# Editing a minibinder against RsfS

The target was bacterial ribosomal silencing factor RsfS.

Target sequence: MDTLDKAKLCMKIILERKAVDPVLFEVGKLTSIADYFLIASGTSSRQVQAMANHLLKKMKEAGFRAYGLEGAEEGHWILVDYGDIVIHLFYQPFREFYDLEGLWVEAPRITIDHPDLDGDIP

Starting binder sequence: GITLEEILENGVIRYLLRILRERLGFDDEEMDELYRRMERAVEENDDEEEKVQGVLRAIVDFWREAKRRQ

The predicted pose of the binder on its target:
Amino acid sequence: MDTLDKAKLCMKIILERKAVDPVLFEVGKLTSIADYFLIASGTSSRQVQAMANHLLKKMKEAGFRAYGLEGAEEGHWILVDYGDIVIHLFYQPFREFYDLEGLWVEAPRITIDHPDLDGDIP
Amino acid sequence: GITLEEILENGVIRYLLRILRERLGFDDEEMDELYRRMERAVEENDDEEEKVQGVLRAIVDFWREAKRRQ
Repeated sequence: MDTLDKAKLCMKIILERKAVDPVLFEVGKLTSIADYFLIASGTSSRQVQAMANHLLKKMKEAGFRAYGLEGAEEGHWILVDYGDIVIHLFYQPFREFYDLEGLWVEAPRITIDHPDLDGDIP
Repeated sequence: GITLEEILENGVIRYLLRILRERLGFDDEEMDELYRRMERAVEENDDEEEKVQGVLRAIVDFWREAKRRQ
């Protein structure tokens, strides 16, 4: 599975737990940290925690282990690091507070409305 | 107001700094420069949100500077 397919799998999985406004950023040309950042919200810290737990479970079933997991205890900003893909799950007020997306405005974006049809498939 | 030390108590932010060194291979001098930029962001902004966003911007700017040098 290539990295874009893996990122799309992550997005599908968090949508199964009703992720709000997921956005996929192609960051590999701007940084060597990862190829993609996935940013999404939940409507409560408990939903964010549940979303992260579901992601971890389904990705493990698919053969992928996270290299890092931070922020899960509070559920305000949870980072799940798969190496080539880093997932940021926010309780919505904290997404607005940190404004991580504002730091990546020049990165190409894939929105969930048309993940396979928006013309940025390699 | 909020200090850099308090901002860096956030485990996610600490993780982002840790992977800078581990994945981008920053040396001590480069990390010292990044810390100086983060301190400046805290000092130059008045409210907590601006301070925290400024710290994150310093980190991301440093990532991009490293990439552009490749």

Every structure and effect on binding described here was computed, not measured.

## Step 1: Lysine in place of Val12

The binder's Val12, in helix 2, lay against target Glu70, Trp77 and Leu79. With lysine there, the design was predicted to bind far more weakly. Lysine kept those neighbours and hydrogen-bonded to the target's Trp77 backbone, but the binder sat differently, suggesting that the original arrangement accommodated it poorly.

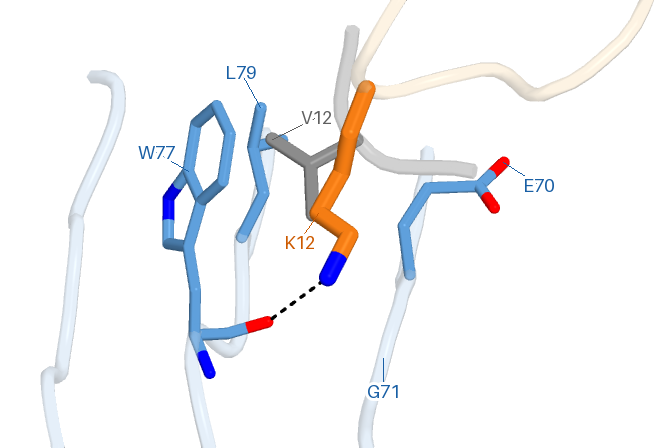
Lysine (orange) in place of Val12 (gray), with target Glu70, Trp77 and Leu79 (blue). Here and below, any dashes link polar atoms that lie close in one sampled model; the description keeps to bonds found in a majority of the models.

## Step 2: Methionine in place of Val12, phenylalanine in place of Leu24

Further along helix 2 from Val12, Leu24 touched target Ser32 and Ile33. This variant was predicted to bind much more weakly. Methionine added target Ile78, while phenylalanine met target Leu103 in an altered binding arrangement. Either larger side chain might have displaced the helix.

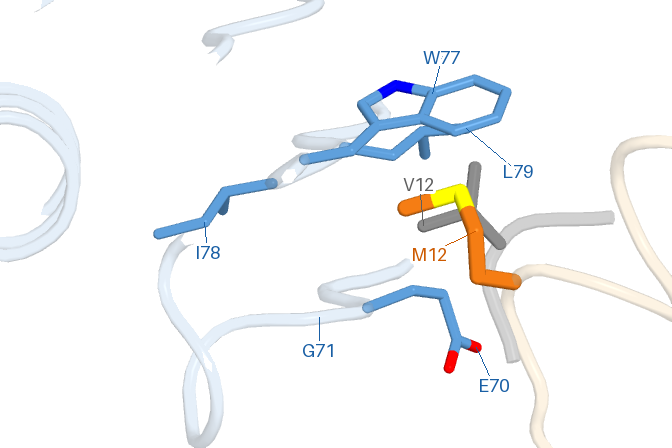
Methionine in place of Val12, with target Glu70, Trp77, Ile78 and Leu79.

## Step 3: Threonine in place of Ile13, alanine in place of Val60

Ile13 rested on target Trp77, and Val60, in helix 4, on target Leu103 and Trp104. The edited binder was predicted to bind far more weakly. It could not be placed reliably, perhaps because both helices had lost hydrophobic surface.

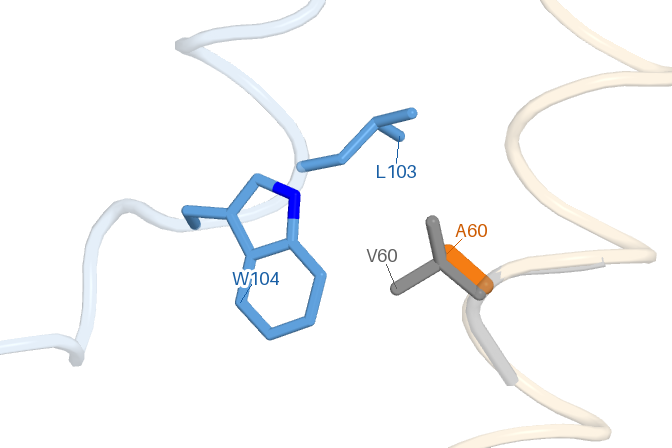
Alanine in place of Val60, overlaid on the earlier pose, with target Leu103 and Trp104.

## Step 4: Glutamine in place of Glu49

In helix 4, Glu49 leaned against target Phe97. The glutamine version was predicted to bind more tightly and became the best design so far. It kept that contact and added hydrogen bonds to the backbone of target Glu96 and Phe97, while binder Arg64 reached target Leu30. The likely reason was that an amide can donate hydrogen bonds to backbone carbonyls, which a charged carboxylate cannot.

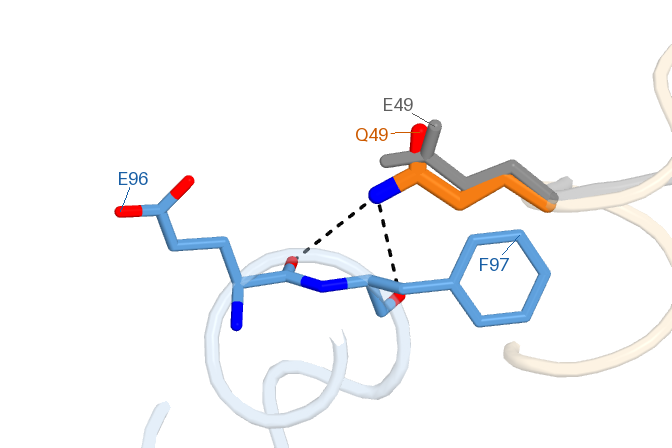
Glutamine in place of Glu49, with target Glu96 and Phe97.

## Step 5: Proline in place of Arg18, tyrosine in place of Ile19

Arg18 formed a salt bridge with target Glu70, and Ile19 touched target Ile33. Compared with the best design so far, this one was predicted to bind far more weakly. No dependable model of the complex emerged. Proline may have disrupted helix 2, or tyrosine crowded the interface.

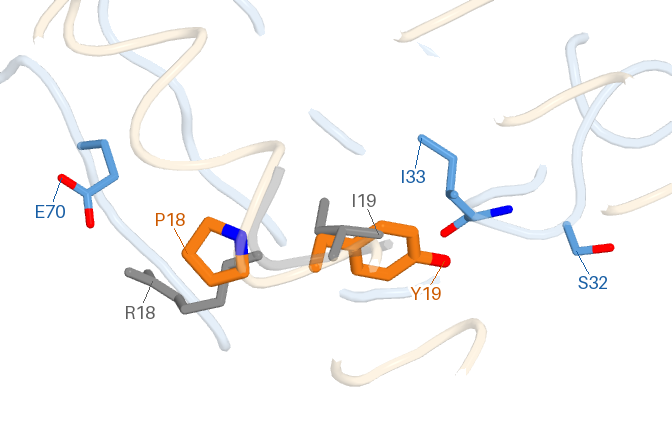
Proline and tyrosine in place of Arg18 and Ile19, overlaid on the earlier pose, with target Ser32, Ile33 and Glu70.

## Step 6: Leucine in place of Ile19, lysine in place of Arg64

Ile19 met target Ile33, while Arg64, in helix 4, touched target Leu30 and paired with target Glu106. The result was predicted to bind more tightly, and both edits were carried forward alongside Gln49.

Both new residues kept those contacts. Lysine also touched target Trp104 and hydrogen-bonded to the target's Leu103 backbone, as arginine had in the starting design. Regaining these interactions may have helped, though neither edit was tried alone.

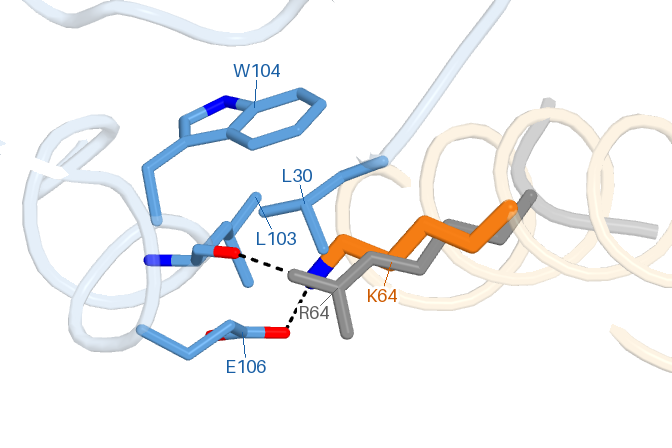
Lysine in place of Arg64, with target Leu30, Leu103, Trp104 and Glu106.

## Step 7: Alanine in place of Leu24, isoleucine in place of Lys64

Leu24 covered target Ser32 and Ile33, and Lys64 engaged target Leu30, Leu103, Trp104 and Glu106. With both replaced, the binder was predicted to bind more weakly. Alanine only grazed its neighbours, and isoleucine kept just target Leu30. Thinner packing and the loss of lysine's polar bonds were both plausible causes.

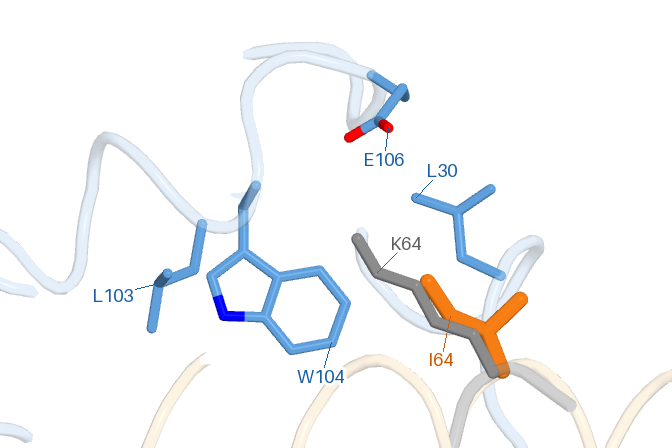
Isoleucine in place of Lys64, with target Leu30, Leu103, Trp104 and Glu106.

## Step 8: Tyrosines in place of Gln49 and Lys64

Gln49 and Lys64 both hydrogen-bonded to the target's backbone, at Phe97 and Leu103 respectively. The two-tyrosine design was predicted to bind much more weakly. The rings lay against target Phe97 and Leu30, which apparently could not make up for losing those bonds and the salt bridge to target Glu106.

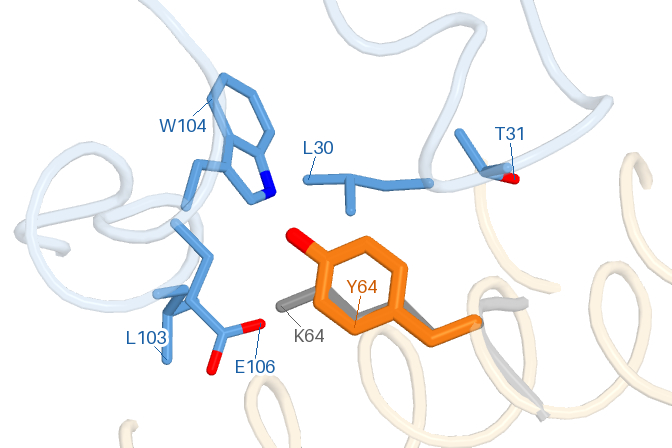
Tyrosine in place of Lys64, with target Leu30, Leu103, Trp104 and Glu106.

## Step 9: Lysine in place of Ile13, arginine in place of Tyr15

In helix 2, Ile13 touched target Trp77, while Tyr15 spanned target Gly68, Glu70, Leu79 and Asp81, hydrogen-bonding to the last. This combination was predicted to bind far more weakly. Lysine found no lasting partner, and binder Asn10 lost its hydrogen bond to target Tyr98. Arginine formed a salt bridge with target Asp81, but the lost contacts probably outweighed it.

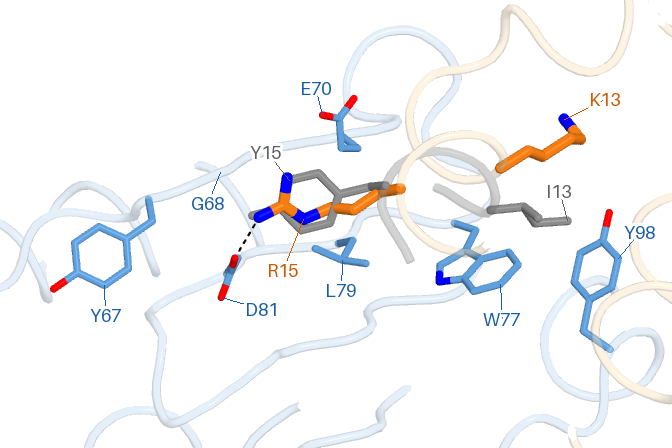
Lysine and arginine in place of Ile13 and Tyr15, with target Trp77, Leu79, Asp81 and Tyr98.

## Step 10: Glutamate in place of Val12, isoleucine in place of Val60

Val12 sat against target Glu70, Trp77 and Leu79, and Val60 against target Leu103 and Trp104. Predicted binding was about unchanged, and neither edit was kept. Both replacements held the same partners, suggesting some latitude at these positions, even for an acid beside target Glu70.

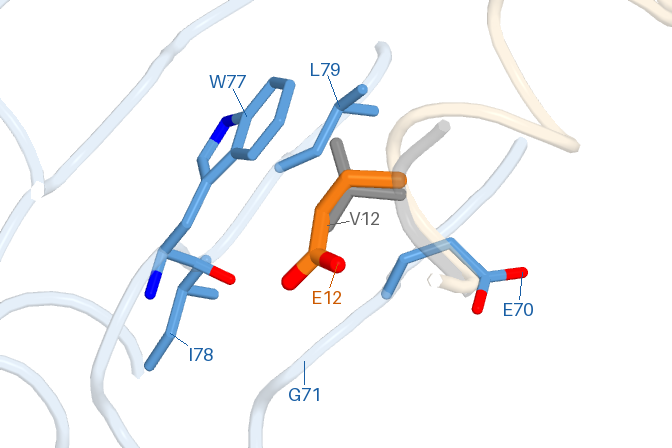
Glutamate in place of Val12, with target Glu70, Trp77 and Leu79.

## Step 11: Asparagine in place of Tyr15, methionine in place of Arg57

Tyr15 covered the patch around target Asp81, and Arg57, in helix 4, touched target Leu103. The variant was predicted to bind more weakly. Methionine preserved its contact, but asparagine reached only target Glu70, and binder Gln53 lost its bond to the target's Phe97 backbone. Asparagine may have been too short for the patch.

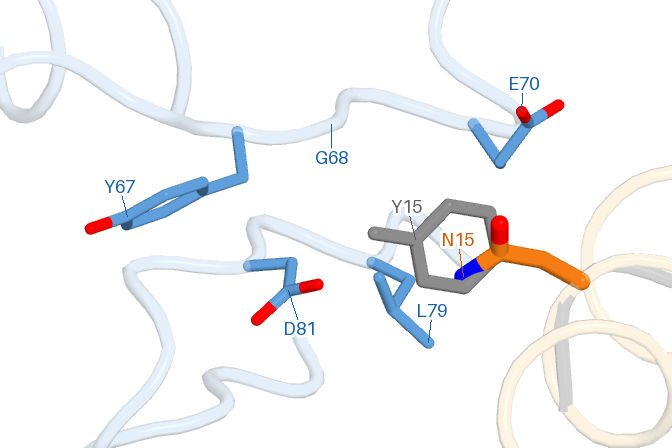
Asparagine in place of Tyr15, with target Gly68, Glu70, Leu79 and Asp81.

## Step 12: Proline in place of Val12, arginine in place of Gln53

Val12 adjoined target Glu70, Trp77 and Leu79, while Gln53, in helix 4, bonded to the target's Phe97 backbone. This design was predicted to bind about as tightly and was not retained. Proline added target Gly71 and was perhaps tolerated because it lay near the helix's start. Arginine added target Glu96 and Asp99, but binder Gln49 lost its bond to target Phe97, possibly offsetting the gains.

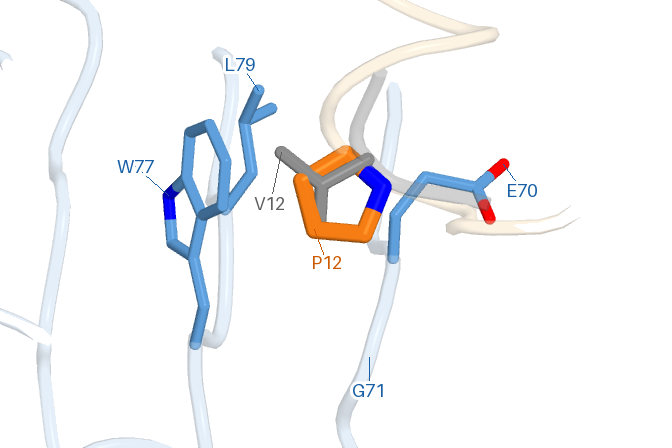
Proline in place of Val12, with target Glu70, Gly71, Trp77 and Leu79.

## Step 13: Tryptophan in place of Tyr15, tyrosine in place of Lys64

Tyr15 hydrogen-bonded to target Asp81, and Lys64 paired with target Glu106. After these edits, the binder was predicted to bind more weakly. Tryptophan kept all of Tyr15's contacts and added target Tyr67. The new Tyr64 lost target Trp104 and Glu106, a likely cost, although the edits' effects could not be separated.

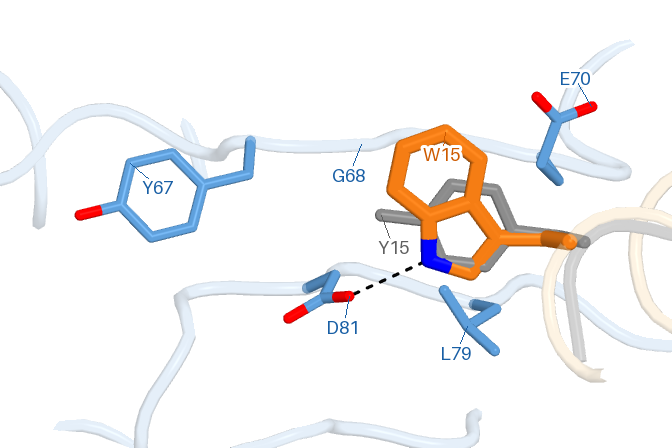
Tryptophan in place of Tyr15, with target Tyr67, Glu70, Leu79 and Asp81.

## Step 14: Threonine in place of Leu20, alanine in place of Phe62

Neither Leu20, in helix 2, nor Phe62, in helix 4, touched the target consistently. The design was predicted to bind more tightly, and both edits were carried forward. Threonine merely brushed target Ile33, and alanine made no stable contact. Binder Lys67 gained a hydrogen bond to target Ser32, while binder Leu16 lost target Leu79. These contacts did not clearly explain the gain; smaller side chains may have let the helices settle differently.

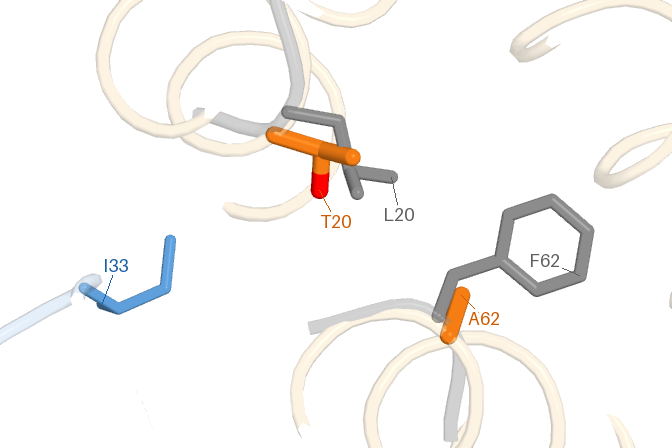
Threonine and alanine in place of Leu20 and Phe62, with target Ile33.

## Step 15: Alanine in place of Leu16

Leu16, in helix 2, now rested only on target Trp77. Alanine left predicted binding about the same, so leucine stayed. That contact disappeared, as did the bond from binder Gln49 to target Glu96, suggesting that neither was essential here.

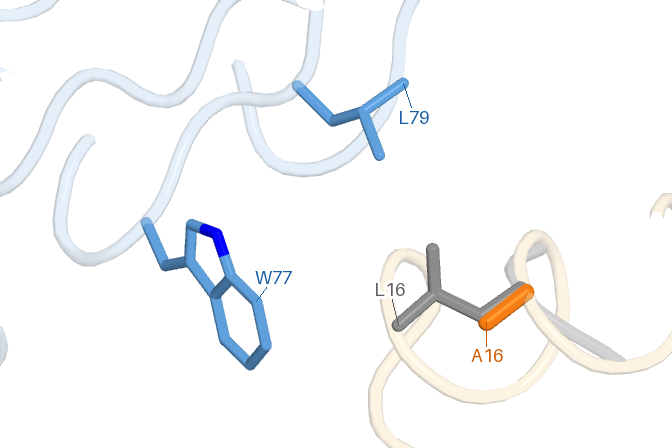
Alanine in place of Leu16, with target Trp77 and Leu79.

## Step 16: Histidine in place of Tyr15

Tyr15 still spanned target Gly68, Glu70, Leu79 and Asp81. The histidine variant was predicted to bind about equally well, and tyrosine was retained. Histidine lost target Gly68, and binder Leu16 and Lys67 shed contacts too. It kept the other three partners and the hydrogen bond to target Asp81, so a smaller hydrogen-bonding ring apparently sufficed.

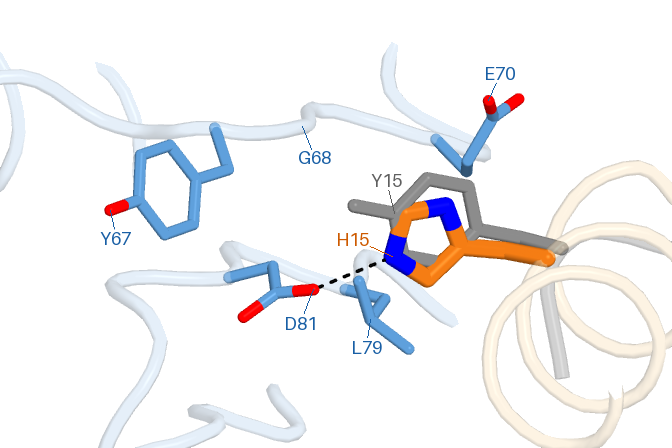
Histidine in place of Tyr15, with target Gly68, Glu70, Leu79 and Asp81.

## The design with Leu19, Thr20, Gln49, Ala62 and Lys64

The best design overall came from step 14. Its interface was modelled with confidence, and it was predicted to bind far more tightly than the start.

Final binder sequence: GITLEEILENGVIRYLLRLTRERLGFDDEEMDELYRRMERAVEENDDEQEKVQGVLRAIVDAWKEAKRRQ

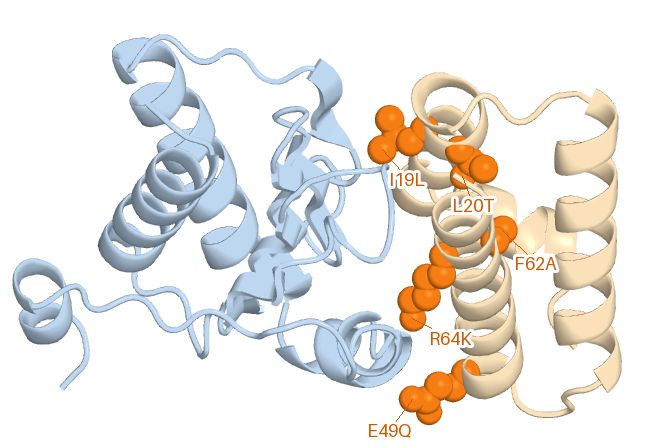
The final complex, with the target pale blue, the binder pale orange and changed side chains as orange spheres.

## What RsfS wants from a binder

On binder helix 2, the predictions favored hydrophobic side chains at 13, against target Trp77, and at 19 and 24, against target Ile33. Position 15 suited a ring able to hydrogen-bond to target Asp81, which also paired with binder Arg23.

On helix 4, they favored an amide at 49 for the target's backbone and lysine at 64 for target Glu106. Between these, binder Val52, Leu56, Val60 and Trp63 covered a largely aromatic surface including target Phe97, Tyr98 and Trp104. Smaller residues at binder positions 20 and 62 were favored as a pair.

The predictions argued against lysine at 12, and against combinations that put proline in the middle of helix 2, stripped hydrophobic packing from 13, 24 or 60, or removed the ring at 15 or the positive charge at 64.